The binder covered a largely hydrophobic surface of BLOC-1-related complex subunit 5 from Linnemannia, formed by several helices and the loops between them. The starting design, a 66-residue minibinder, laid two helices against it. All structures and binding effects described here were computed, and none was observed in an experiment.

Target sequence, possibly one domain of the protein: MDQVPGIIRVVDPNEEQEDEALVALRALPKFEPLVVPDAPSHFSLTSVFGAFSATADSRGASTELAFNPSVLIDILVQINAHSKRCGQDIQEFQRSLGTKMRALDDFTAGAVQELTVIHQQAKTNSGELLSVHALSKQAQTTTTLLHGIVDKLNLISDALPAEAGVVGISESAYPHLYQYLQIRRQ

Starting binder: GDDDADDALLAMAAVGLAALQRNIDLLSASSDDDDDENKRLLEAAKKAKKDLEEFEKKVKERKRRR

The binder's first helix ran along target residues such as Leu104, Leu146 and Leu153, while its second faced the stretch from Tyr174 to Arg184. Throughout, residues numbered above 100 belong to the target, and those up to 66 to the binder.

## Variant 1: along the second helix

A45F/E54N/R62N scored below the starting design. Ala45 had rested against Tyr180, Glu54 against Tyr174, and Arg62 against Val166, with a salt bridge to Glu163. The variant could not be placed reliably, so its new contacts are unknown. Phenylalanine may have been too large for the space beside Tyr180, though the other changes could also have contributed.

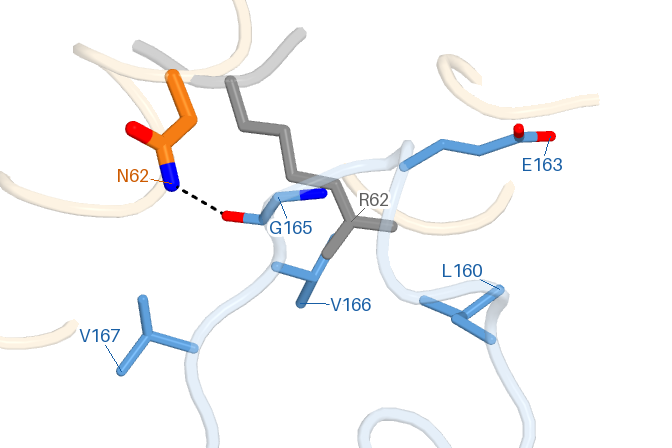
R62N near the target's Glu163 and Val166, with the old side chain in gray, the new one in orange and target residues in blue. Dashes in these pictures mark polar contacts in a single prediction; only those that persist from model to model count as bonds in the text.

## Variant 2: positions 19 and 27

A19L/L27F brought a predicted gain over the starting design. In the first helix, Ala19 had touched Leu115 and Leu146, whereas Leu19 lay against Thr142, Leu145 and Leu146. Leu27 had only grazed Arg184, but Phe27 reached Ala139 and Tyr180. Both larger side chains probably buried more nonpolar surface, outweighing contacts lost elsewhere, including that of Ala44 with Tyr180. This became the best design so far.

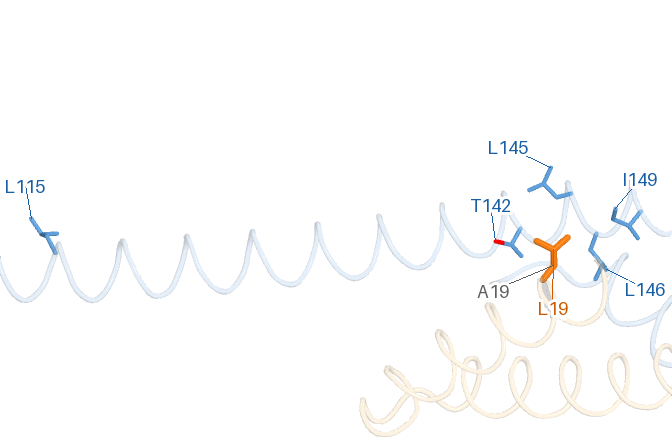
A19L among the target's Leu115, Thr142, Leu145 and Leu146.

## Variant 3: two acidic residues

With E37L/D51F, computed binding went down sharply. In the second helix, Glu37 had hydrogen-bonded to the backbone of Gln186. Asp51 had sat against Tyr174 and His176, hydrogen-bonding to the backbone of His176 and Leu177. No dependable pose emerged, but neither replacement side chain can form such bonds, a plausible cause of the loss.

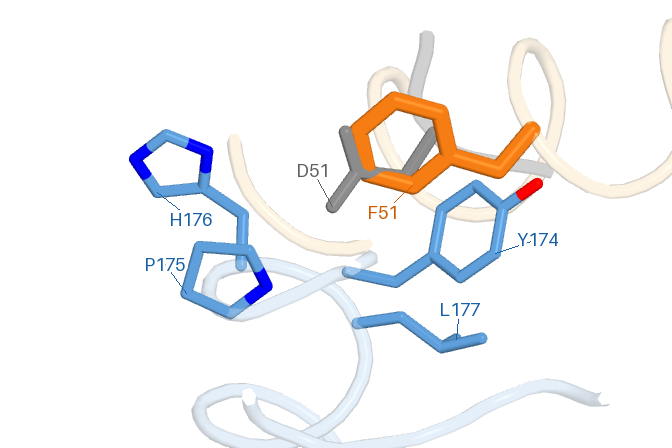
D51F beside the target's Tyr174, His176 and Leu177.

## Variant 4: positions 20, 23 and 41

The modelled interface deteriorated badly with L20M/N23F/L41W. Met20 kept the leucine's contacts with Leu146 and Tyr180, while Trp41, in the second helix, exchanged Ile183 and Arg185 for Ala139. Phe23 still touched Ala139 and Thr142, but gave up the asparagine's hydrogen bonds to Thr143, Tyr180 and the Ala139 backbone. Covering polar groups without offering them a partner is costly, and may explain part of the result.

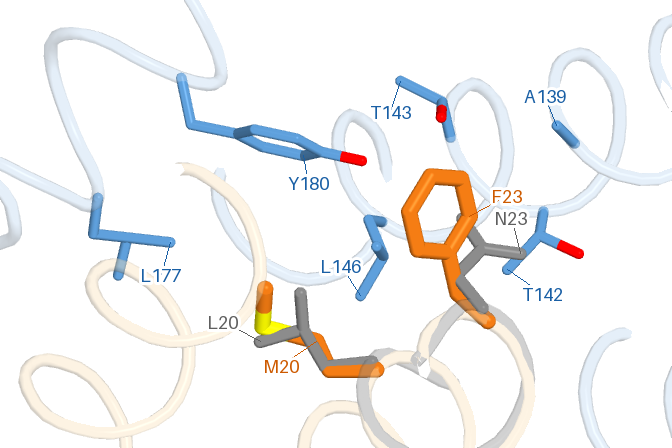
N23F and L20M near the target's Thr143, Leu146 and Tyr180, with the old binder laid onto the new pose.

## Variant 5: one residue in each helix

L20R/F55W scored far below the best design so far. Leu20 had lain against Leu146 and Tyr180, and Phe55 had nestled among Leu153, Val166, Ile169 and Tyr174. The variant's position on the target was uncertain. A charge in the first of these hydrophobic sites, or a larger ring in the second, could have disrupted the fit.

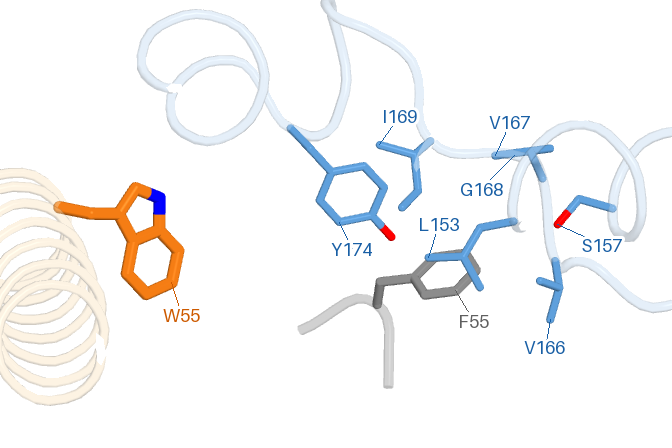
F55W near the target's Leu153, Val166, Ile169 and Tyr174, with the variant laid onto the earlier design's pose.

## Variant 6: aromatics at 45 and 51

A45W/D51Y produced a large predicted loss, with no trustworthy binding arrangement. Tryptophan would need much more room than Ala45 had occupied against Tyr180. Tyrosine can hydrogen-bond, but its hydroxyl lies at the far end of a ring, probably too distant to replace the bonds from Asp51 to the target backbone.

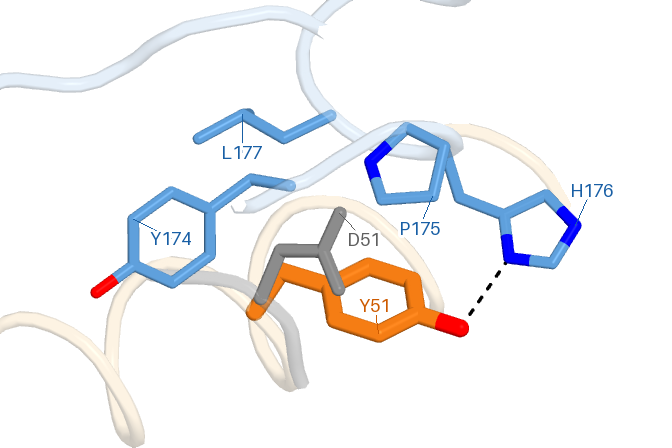
D51Y beside the target's Tyr174, His176 and Leu177.

## Variant 7: positions 26 and 55

Computed binding went down with L26I/F55A. Ile26 met the same residues as the leucine: Leu135, Gln138 and Ala139. Ala55, however, retained only Tyr174, losing Leu153, Val166 and Ile169, and Leu19 also came away from Leu146. The space vacated by the phenylalanine ring was the likelier cause.

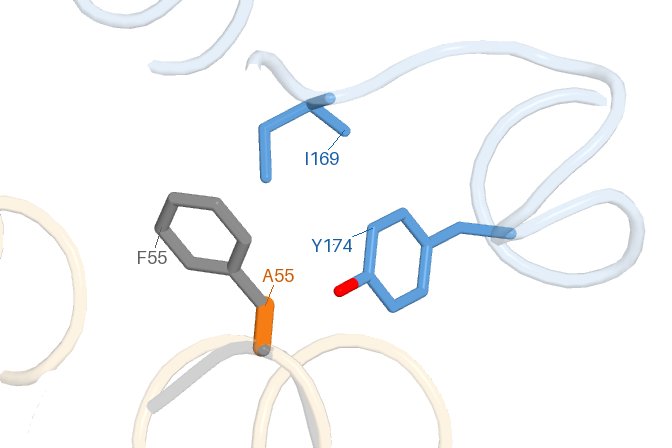
F55A near the target's Ile169 and Tyr174, with the old binder laid onto the new pose.

## Variant 8: positions 51 and 62

D51I/R62M scored well below the best design so far, by a large margin. Arg62 had been leaning on Ala164 and Val166, and the new complex was too uncertain to show what methionine did there. Isoleucine removed the hydrogen bonds of Asp51. Every replacement of that aspartate had now accompanied a large predicted loss, suggesting that it anchored the second helix, although it was never changed alone.

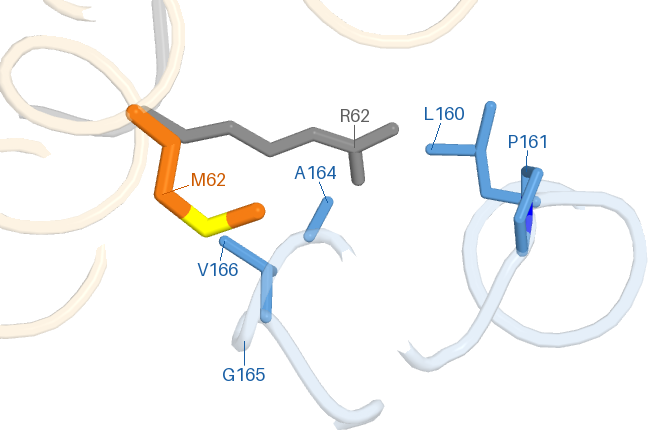
R62M near the target's Ala164 and Val166, with the variant laid onto the earlier design's pose.

## Variant 9: the end of the first helix

The modelled interface improved with N23E/L26I/S30L. Glu23 kept the hydrogen bonds to Thr143 and Tyr180, packed against both, and bonded to the backbone of Thr143 instead of Ala139. Ile26 preserved the existing contacts. Ser30 had lacked a steady partner, whereas Leu30 reached Val132 and Leu135. In the second helix, Ala44 regained Tyr180, and Asp51 and Leu52 settled against Leu177.

A better-fitting polar group and a longer hydrophobic face may both have helped, but their effects could not be separated. All three changes were carried forward.

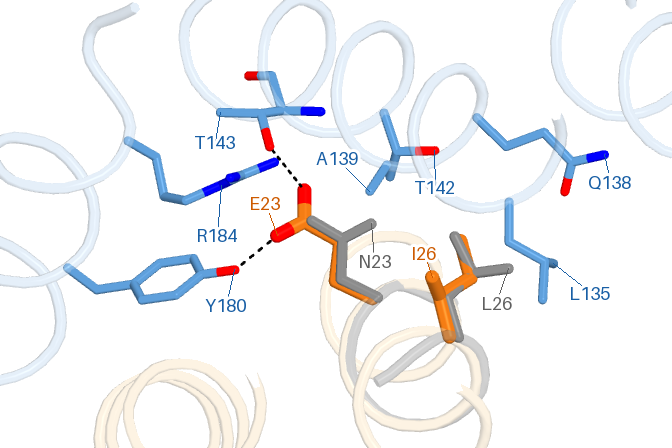
N23E and L26I near the target's Leu135, Gln138, Thr143 and Tyr180, with the old binder laid onto the new pose.

## Variant 10: positions 1, 8 and 27

G1V/A8P/F27I gave a steep predicted loss. Position 1 stayed free of stable contacts. Pro8 touched Leu104, which Ala8 had only brushed, but proline lacks the backbone NH that helps hold a helix together. Ile27 lost the phenylalanine's contact with Ala139 and scarcely reached Tyr180. Helix strain or the missing ring may have outweighed a new salt bridge between Glu23 and Arg184.

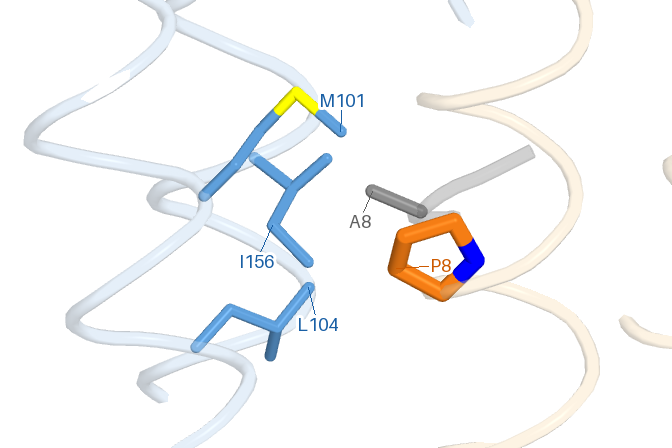
A8P near the target's Met101, Leu104 and Ile156.

## Variant 11: positions 22 and 33

R22Q/D33E left computed binding about level. Arg22, in the first helix, had hydrogen-bonded to Gln138, while Gln22 bonded to and touched Thr142. Neither acid at loop position 33 engaged the target steadily. Trading one polar partner for another apparently mattered little, and the changes were not kept.

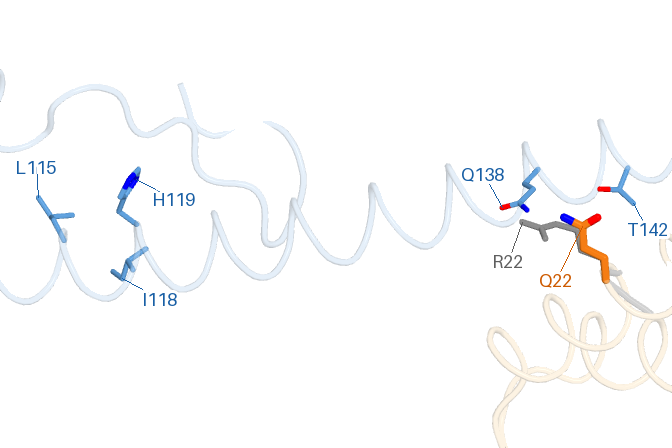
R22Q near the target's Gln138 and Thr142.

## Variant 12: two arginines

R22A/R62A scored above the best design so far. Arg22 had bonded to Gln138, and Arg62 had bonded to the Ala164 backbone while touching Ala164 and Val166. The alanines made only glancing contacts, so the contacts do not explain the gain. Alanine favors helices and has no flexible side chain to immobilize, which may have helped. Both changes were retained.

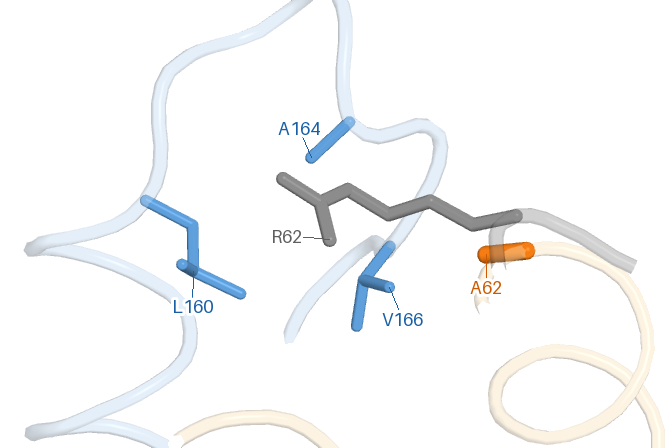
R62A near the target's Leu160, Ala164 and Val166.

## Variant 13: positions 9, 27 and 66

Computed binding dropped steeply with L9F/F27L/R66Q. Phe9, early in the first helix, added Ser157 and Val166 to the leucine's partners, Leu153 and Ile156. Leu27 made little contact where Phe27 had met Ala139, Tyr180 and Arg184. At the binder's tail, Gln66 kept the hydrogen bond to the Ala164 backbone but no longer packed there. Ala44 and Leu52 also lost target contacts. As in variant 10, losing the ring at 27 was a plausible cause, though crowding by Phe9 remained possible.

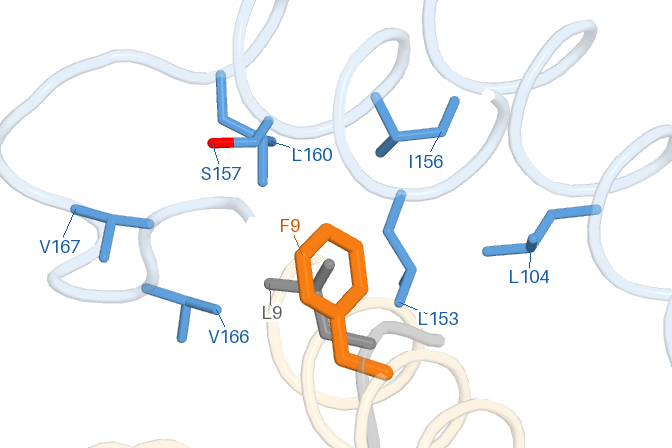
L9F among the target's Leu153, Ile156, Ser157 and Val166.

## Variant 14: positions 1 and 19

The modelled interface deteriorated with G1S/L19N. Ser1, like glycine, had no steady partner. Leu19 had contacted Leu115, Thr142, Leu145 and Leu146, and Asn19 kept only Thr142. A polar amide probably suited this leucine-lined site poorly, in keeping with the predicted gain when leucine was introduced.

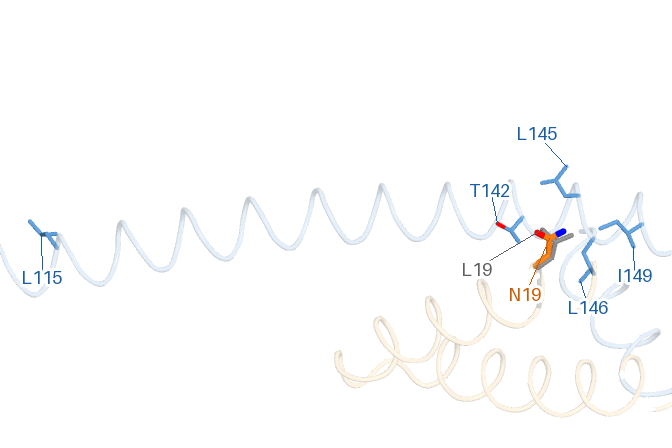
L19N among the target's Leu115, Thr142, Leu145 and Leu146.

## Variant 15: positions 9, 15 and 66

L9I/V15A/R66V led to a predicted loss. Ile9 still met Leu153 and Ile156, but Ala15 hardly reached Ile149, against which Val15 had packed. Val66 lost the arginine's hold on Ala164. Either missing interaction could have mattered, as could isoleucine's lower helix propensity.

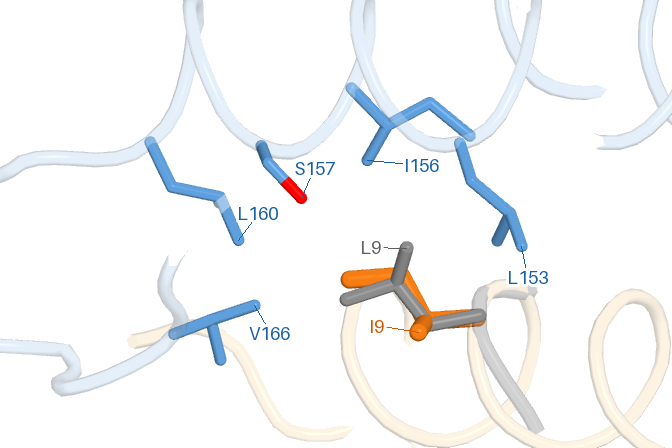
L9I near the target's Leu153 and Ile156.

## Variant 16: positions 12 and 23

M12L/E23D scored about the same as the best design so far. In the first helix, Leu12 kept the methionine's contacts with Lys152 and Leu153, trading Leu104 and Ile156 for Ile149. Asp23 lost Thr143, but hydrogen-bonded to Thr142 and Tyr180 and formed a salt bridge with Arg184. Each replacement preserved its position's chemistry, which may explain the tolerance. Neither was kept.

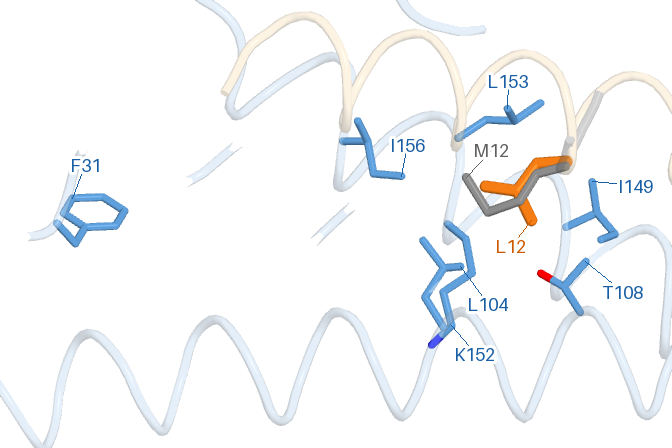
M12L among the target's Leu104, Ile149, Lys152, Leu153 and Ile156.

## What the target asks of a binder

The best design overall was variant 12, carrying A19L/R22A/N23E/L26I/L27F/S30L/R62A. It scored far above the starting design, and its interface was predicted with confidence.

Final binder: GDDDADDALLAMAAVGLALLQAEIDIFSALSDDDDDENKRLLEAAKKAKKDLEEFEKKVKEAKRRR

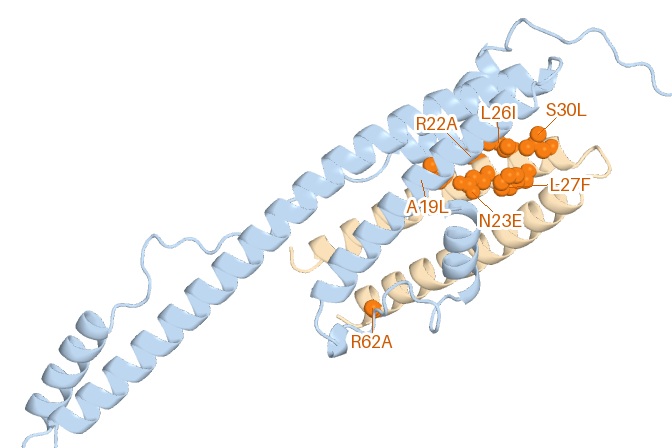
The final complex, with the target in pale blue, the binder in pale orange and side chains that differ from the start as orange spheres.

Since changes were always made in groups, advice on single positions is an inference. Along the first helix, the predictions favored a hydrophobic face at 9, 12, 15, 19, 20, 26 and 30, with leucine at 19 and phenylalanine at 27 near Tyr180. Within that face, position 23 appeared to need a hydrogen-bonding side chain for Tyr180 and the nearby threonines, with glutamate and aspartate both accommodated.

On the second helix, the predictions favored small alanine at 45 against Tyr180, aspartate at 51 for the backbone of His176 and Leu177, and phenylalanine at 55 among Leu153, Val166, Ile169 and Tyr174. Alanine sufficed at 22 and 62. They disfavored large rings at 23, 45 and 51, polar or charged groups at 19 and 20, smaller side chains at 27 and 55, tryptophan at 55, and proline inside the first helix.